Student: What surface does this binder cover on its target, CIC11C00000003294?

Tutor: A mostly helical face that mixes hydrophobic and charged side chains, met by two helices of an 81-residue minibinder. All structures and outcomes here are computed by a structural model, so they are plausible but unconfirmed by measurement.

Student: Here are the sequences.

Target: MLSTTPYYAVIFTSKLQDLSEEDLLLYAKLSDRMVELAADQDGYLGVDSARNEVGITVSYWRDLESIKEWKTNSEHTMARNQRKLFYKHYNTRIAVVEREYEFGLI

Starting binder: QREGERLYSAELPIPIKDKDGNYVDAEYERVEYYESDQEKLWNKARDVFREAHRAGKNGSAVADAALEALLSLSQSAFAAQ

Here is the predicted structure of the unmutated complex.
Amino acid sequence: MLSTTPYYAVIFTSKLQDLSEEDLLLYAKLSDRMVELAADQDGYLGVDSARNEVGITVSYWRDLESIKEWKTNSEHTMARNQRKLFYKHYNTRIAVVEREYEFGLI
Amino acid sequence: QREGERLYSAELPIPIKDKDGNYVDAEYERVEYYESDQEKLWNKARDVFREAHRAGKNGSAVADAALEALLSLSQSAFAAQ
């Protein structure tokens, strides 16, 4: 990811409940929708995500106001139907990215 | 109409079963709901999804319809902001 520093990273770390096959599918579909919504938000710069037992999603944002707006949108959607169903634990950290170094092309 | 609550709409699946109880299709019912009822409708659609998904190939059309309803109900809550 290449962007003019400084910018911000939102680090979301989570562990899932012991979900049924059906609920895992639903979670995956809702998560894909959340990524689509984030990509349309003003100030969105990108995202990296991986999950084994622990899931880690790092999204990148131009400024704190963009993060606040995204947090409101995502919490409204997730809070209604999902937290206690899907997660046994999660944590969010917000950090400033002061420098970026990159190797590799596309 | 309830005072102070926004009214939303969604399309919910109605499973169609044959005389032996096998899924053969799904119809859609357009429903209006208040925001305070959204979680109940979401949970109902999730129960339809779970049952239809467990039926495997036989329930796949109903499961797909239920999934679309679940996504629509979530998006309606999002759009209300």
């Amino acid at each position: 990811m290449l962007s003019t520093t400084p910018y911000y990273a939102v680090i979301f770390t989570s562990k899932l409940q012991d979900l049924s096959e059906e609920d895992l599918l639903l979670y995956a579909k809702l998560s894909d929708r959340m990524v689509e919504l984030a990509a349309d938000q003003d100030g969105y710069l990108g995202v990296d995500s991986a999950r084994n037992e622990v899931g880690i999603t790092v999204s990148y944002w131009r400024d704190l106001e963009s993060i606040k707006e995204w947090k409101t949108n995502s919490e409204h959607t997730m809070a209604r139907n999902q937290r206690k169903l899907f997660y046994k634990h999660y944590n969010t950290r917000i950090a400033v990215v002061e420098r970026e170094y990159e190797f590799g092309l596309i | 109409q309830r005072e102070g609550e926004r009214l939303y709409s969604a399309e919910l699946p109605i499973p169609i079963k044959d005389k032996d109880g096998n899924y053969v299709d799904a119809e859609y019912e357009r429903v209006e709901y208040y925001e305070s009822d959204q979680e109940k409708l979401w949970n109902k659609a999730r129960d339809v999804f779970r049952e239809a998904h467990r039926a495997g190939k036989n329930g796949s059309a109903v499961a797909d319809a239920a999934l679309e309803a679940l996504l629509s109900l979530s998006q309606s809550a999002f759009a209300a902001q």

Each trial edits the reference, the best binder so far. Trial 1 makes E35Y and S74G. Binder Glu35 has no steady contact, while Ser74, on the second helix, grazes the target's Leu30, Thr77 and Gln82. What happens?

Tutor: The pair is predicted to be neutral, so the reference stays. Tyr35 finds no partner, Gly74 brushes target His76, Ala79 and Gln82, and binder Trp42 loses target Leu26. The serine seems to contribute little.

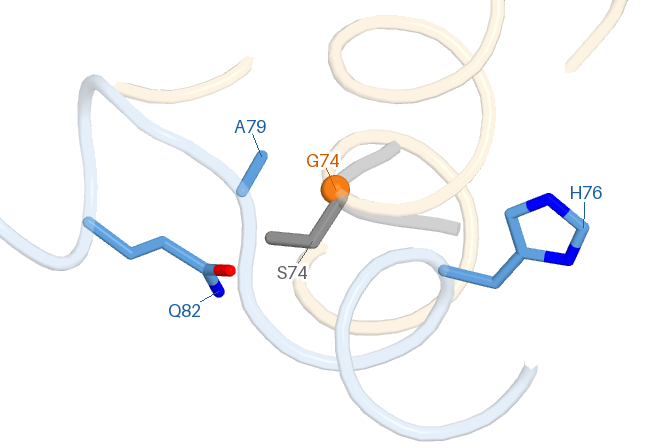
S74G near target His76, Ala79 and Gln82, with the old binder overlaid on the new pose; close-ups show old side chains gray, new ones orange and target residues blue. These views use one predicted model apiece and draw its polar contacts as dashes; a bond that most other predictions lack is treated as absent in the text.

Student: And A77R? That alanine only skims target His76.

Tutor: The modelled interaction is about unchanged. The pose is uncertain, so the arginine's contacts are unknown.

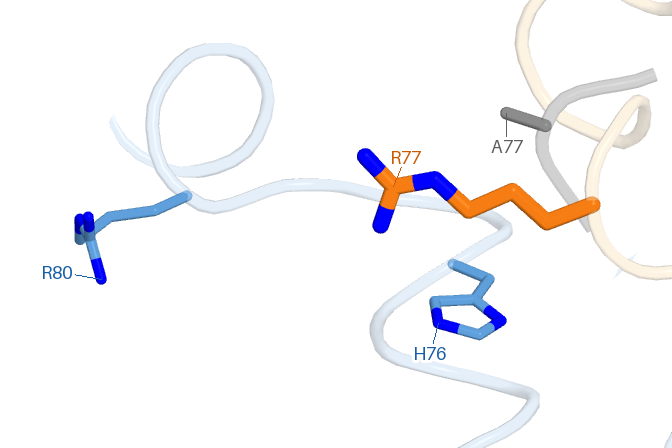
A77R beside target His76 and Arg80.

Student: L71R replaces a second-helix leucine resting on target Leu30.

Tutor: That is predicted to diminish binding. No reliable pose emerges, but a positive charge may sit badly near target Lys29 and Arg33.

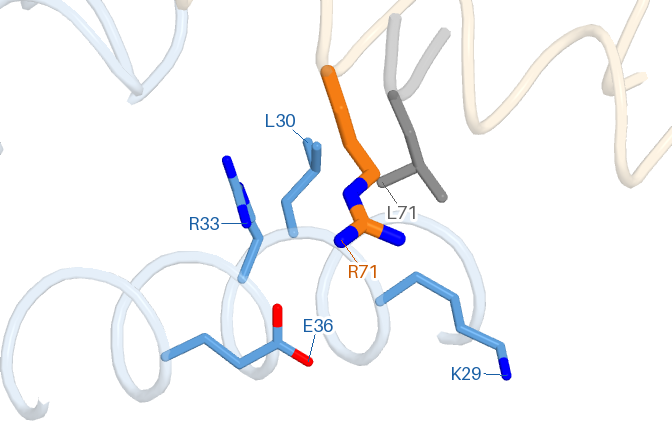
L71R among target Lys29, Leu30, Arg33 and Glu36.

Student: What about E39Q, W42L and S74Q? Glu39 grazes target Asn81, Trp42 on the first helix lies against Leu26 and Leu85, and Ser74 has its light contacts.

Tutor: This variant is predicted to bind more weakly, and its placement is doubtful. Leucine may cover less hydrophobic surface than tryptophan, though the edits cannot be separated.

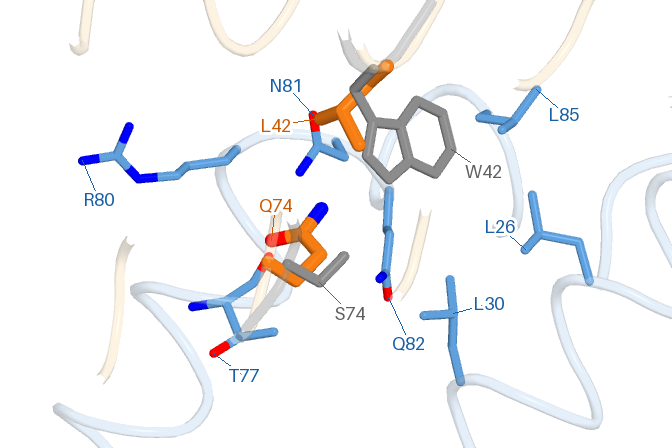
S74Q and W42L near target Leu26, Leu30, Thr77 and Leu85, with the variant overlaid on the earlier pose.

Student: Trial 5 combines E35H, Q38K and R46K. Of the old residues, only Arg46 reaches the target, brushing Asp23, Leu26 and Leu85.

Tutor: The modelled interaction gets weaker. With no dependable pose, the contacts offer no explanation.

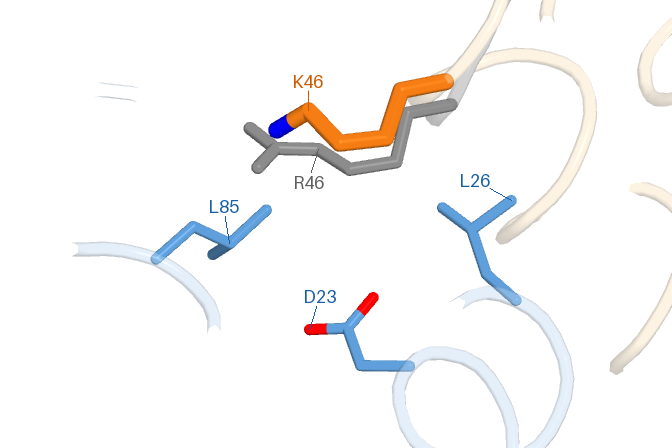
R46K near target Asp23, Leu26 and Leu85.

Student: Q75F changes a second-helix glutamine that leans on target Arg33.

Tutor: It is predicted to boost binding greatly, and it becomes the reference. Phe75 nestles among target Leu30, Arg33, Met34, Leu37 and Thr77, while binder Phe78 gains target Trp70. The ring probably fills a largely hydrophobic pocket that glutamine left open.

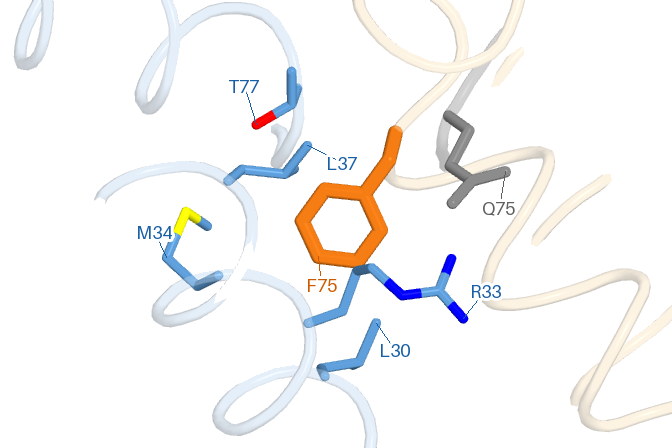
Q75F with target Leu30, Arg33, Met34, Leu37 and Thr77.

Student: In this reference, Glu35 just reaches target His76. What does E35M do?

Tutor: It is predicted to be neutral and is not kept. Methionine settles against that histidine, but this peripheral contact apparently adds little.

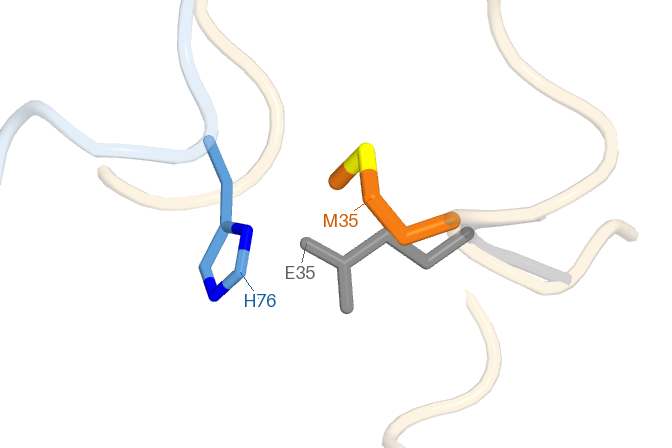
E35M beside target His76.

Student: Then E35T with W42V? Besides Glu35's light touch, this replaces Trp42, now against target Leu26, Gln82, Leu85 and Phe86.

Tutor: The modelled interaction gets much weaker, with no trustworthy pose. Since position 35 tolerates other changes, I suspect the valine, which is too small to span that patch.

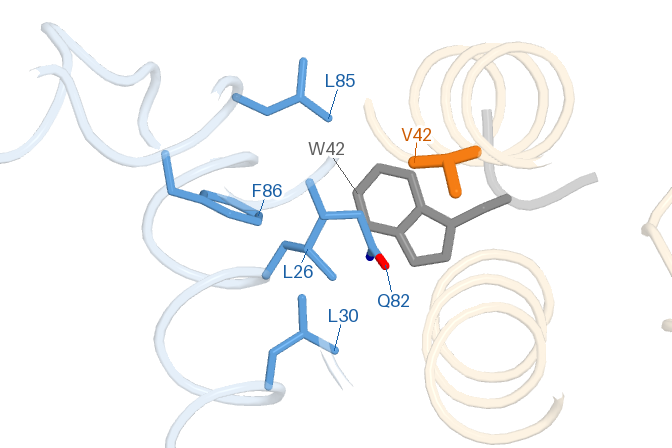
W42V with target Leu26, Leu30, Gln82, Leu85 and Phe86.

Student: Trial 9 pairs H53R and S74T. His53, on the first helix, rests on target Glu22; Ser74 skims Leu30, Thr77, Met78 and Gln82.

Tutor: Together they are predicted to be beneficial, and both enter the reference. Arg53 lies along target Glu22 and Leu25, and Thr74 sits against Leu30, Thr77 and Met78. Arginine's reach and charge may help, as may threonine's extra methyl, but neither is tested alone.

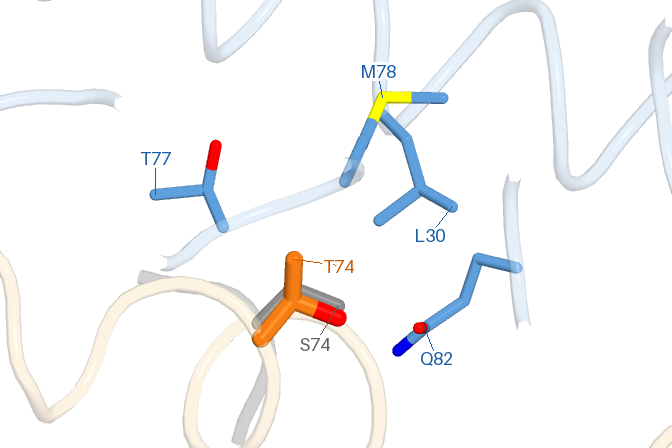
S74T with target Leu30, Thr77, Met78 and Gln82.

Student: How about R46S, L70Q and A79V? Arg46 leans on target Leu85, Leu70 on Leu26, and Ala79 has no steady partner.

Tutor: The set is predicted to be strongly deleterious, and the pose is unclear. Shortening one side chain and making another polar could strip the cover from those target leucines.

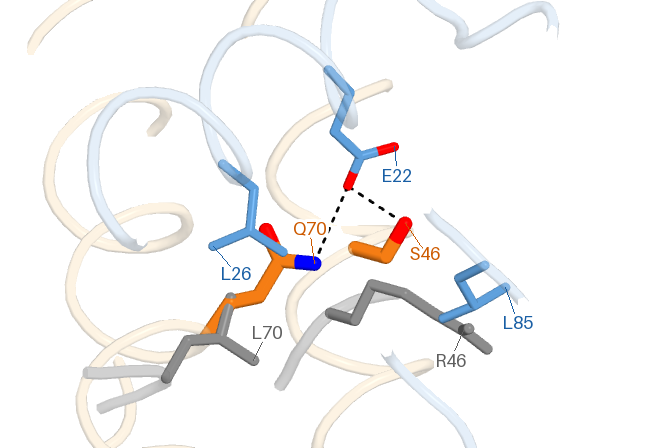
L70Q and R46S near target Glu22, Leu26 and Leu85.

Student: F49W and R50K are neighbours on the first helix. Phe49 covers target Glu22 and Leu25, and Arg50 forms a salt bridge with Asp23.

Tutor: The predicted binding is far weaker. Trp49 now meets target Leu25, Leu26 and Lys29, Lys50 keeps the bridge and touches Glu22, and binder Arg46 gains Leu26. These contacts don't explain the drop, though the larger ring may fit poorly.

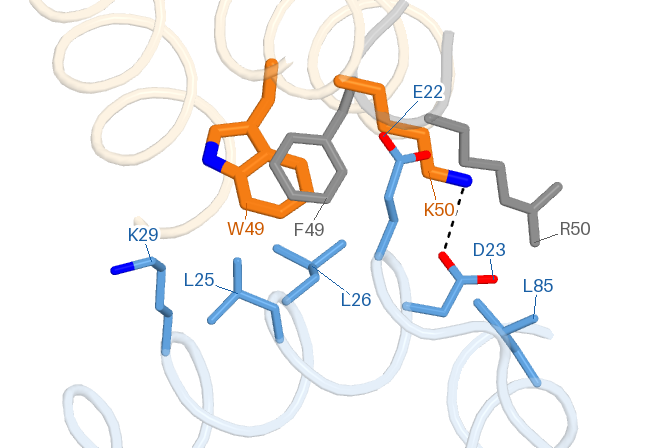
F49W and R50K with target Glu22, Asp23, Leu25, Leu26 and Lys29.

Student: And F49Y, R50Y and R54K? These change the same two residues, plus Arg54, which bridges to target Glu22.

Tutor: They are predicted to diminish binding sharply, leaving no reliable pose. Tyrosine cannot replace Arg50's charge pairing, which may be part of the cost.

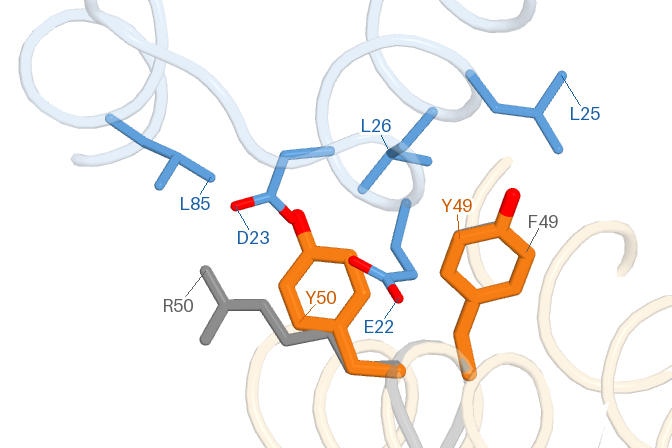
R50Y and F49Y near target Glu22, Asp23 and Leu25, with the variant overlaid on the earlier pose.

Student: Trial 13 makes I16V in a strand, E68Q in the second helix and A80S in a loop. None of the old residues steadily touches the target.

Tutor: This variant is predicted to bind more tightly, and all three edits carry forward. The new residues make no steady contact either, so the interface doesn't account for the gain.

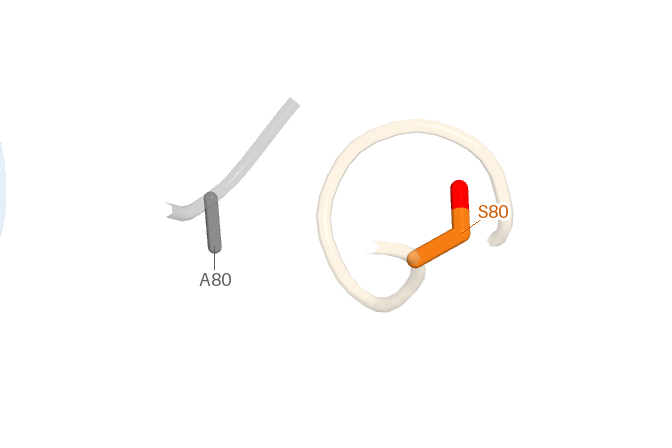
A80S, with the old binder overlaid on the new pose and no target residue close enough to draw.

Student: F75Y adds a hydroxyl to the ring lying among target Leu30, Arg33, Met34, Leu37 and Thr77.

Tutor: The modelled interaction gets far weaker. The binder shifts, and Tyr75 retains only target Thr77. The pocket probably lacks room or a hydrogen-bond partner for the hydroxyl.

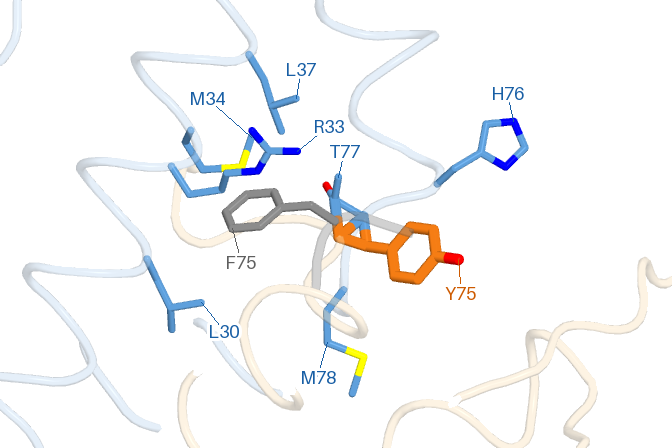
F75Y with target Leu30, Arg33, Met34, Leu37 and Thr77.

Student: What of K19E, A55Q and S72L, in a loop and the two helices? None of these sites has a steady target contact.

Tutor: They are predicted to be deleterious. The replacements also stay clear of the target, but binder Arg54 loses its packing and salt bridge with target Glu22, suggesting an indirect effect.

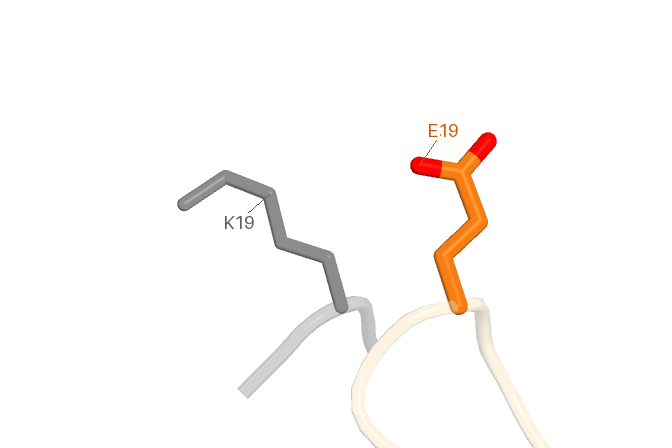
K19E, with no target residue close enough to draw.

Student: L67F replaces a second-helix leucine lying against target Lys29.

Tutor: The variant is predicted to bind more weakly. Phe67 keeps target Lys29 and adds Leu26, while binder Leu71 loses Leu30. The extra bulk may disturb how the helix sits.

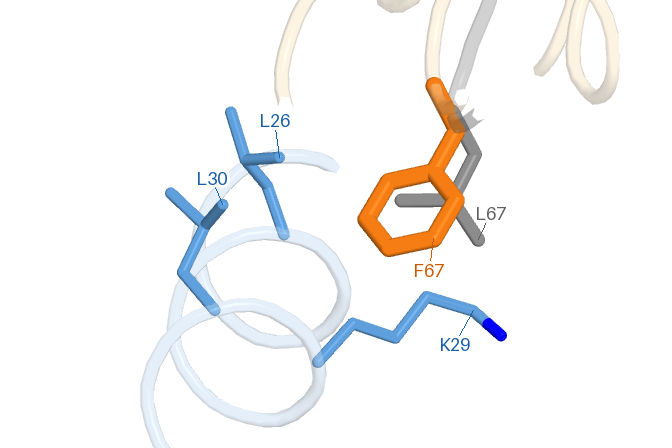
L67F with target Leu26, Lys29 and Leu30.

Student: And L71I with S76Q? Leu71 touches target Leu30 and Arg33; Ser76 has no steady partner.

Tutor: Predicted binding hardly moves, so the reference stands. Ile71 holds only target Arg33, and Gln76 makes no contact. Position 71 seems to accept a similar hydrophobic side chain even without the Leu30 contact.

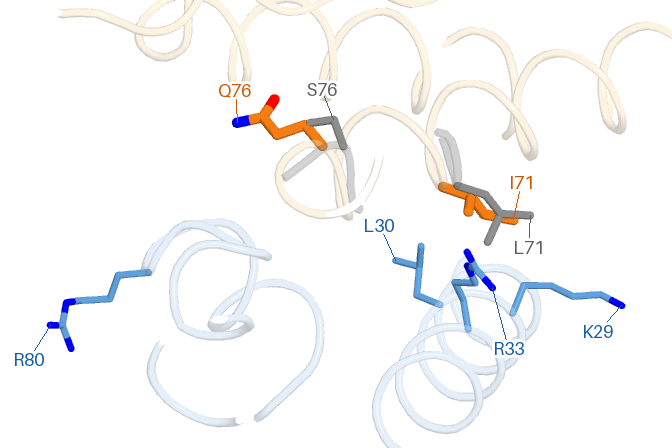
L71I and S76Q near target Lys29, Leu30, Arg33 and Arg80.

Student: R54N changes the arginine that rests on target Glu22 and pairs with its charge.

Tutor: The modelled interaction gets weaker. Asn54 only grazes the glutamate, although binder Leu71 gains target Lys29. Short, uncharged asparagine cannot form the salt bridge, which is the likely cost.

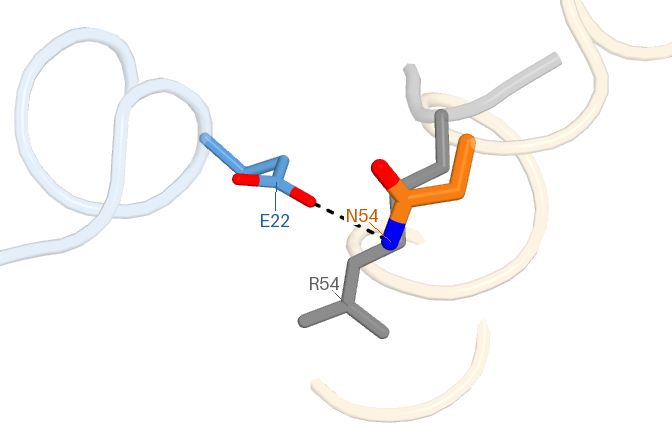
R54N beside target Glu22.

Student: What about F75E, at the phenylalanine surrounded by target Leu30, Arg33, Met34, Leu37 and Thr77?

Tutor: It is predicted to be strongly deleterious. Glu75 keeps only target Arg33, forming a salt bridge, and binder Gln81 picks up target Asn73. The charge pair apparently cannot repay the lost hydrophobic packing.

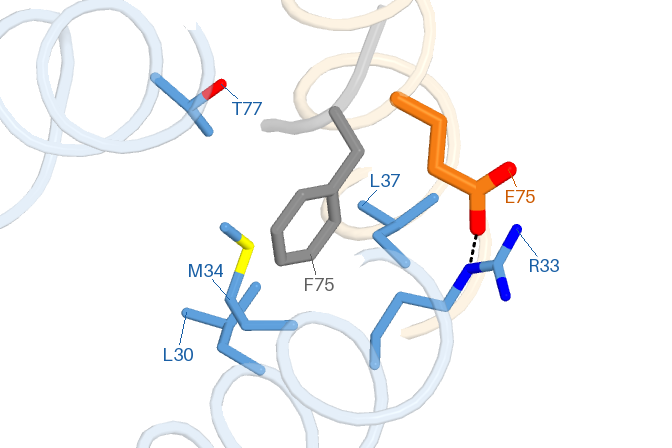
F75E with target Leu30, Arg33, Met34, Leu37 and Thr77.

Student: Which design is best overall?

Tutor: The one from trial 13, carrying I16V, H53R, E68Q, S74T, Q75F and A80S. It is predicted to bind far more tightly than the start, with a confidently modelled interface.

Final binder: QREGERLYSAELPIPVKDKDGNYVDAEYERVEYYESDQEKLWNKARDVFREARRAGKNGSAVADAALQALLSLTFSAFASQ

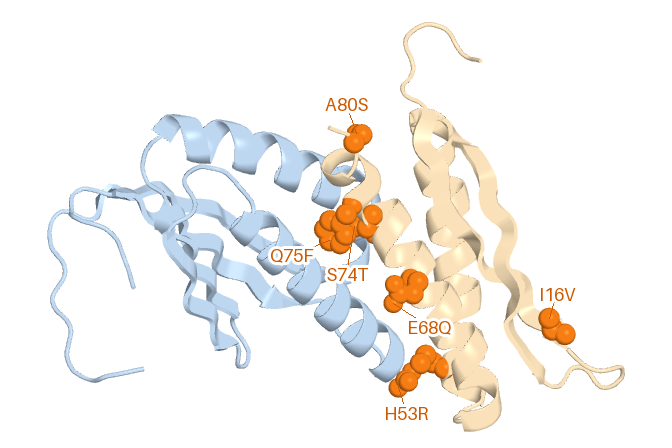
The final complex, with the target pale blue, the binder pale orange and side chains that differ from the start as orange spheres.

Student: So what does this target want from a binder?

Tutor: Most clearly, the predictions favor phenylalanine at binder position 75, in the pocket formed by target Leu30, Arg33, Met34, Leu37 and Thr77. Beside it, binder Phe78 covers target Leu37 and Trp70, and aliphatic side chains at 67, 70 and 71 follow target Leu26, Lys29, Leu30 and Arg33.

On the binder's first helix, they favor Arg54 and Arg50 facing target Glu22 and Asp23, Phe49 over Leu25, and bulky Trp42 over Leu85. Binder Arg53 and Thr74 are favored as a pair. Support for positions 42, 49, 50 and 70 comes only from combined edits, and Phe78 is never varied.

The predictions argue against a hydroxyl-bearing ring or an acid at 75, arginine at 71, an aromatic ring at 67, a short neutral side chain at 54 and, less certainly, shrinking 42. An added contact does not by itself mean tighter predicted binding.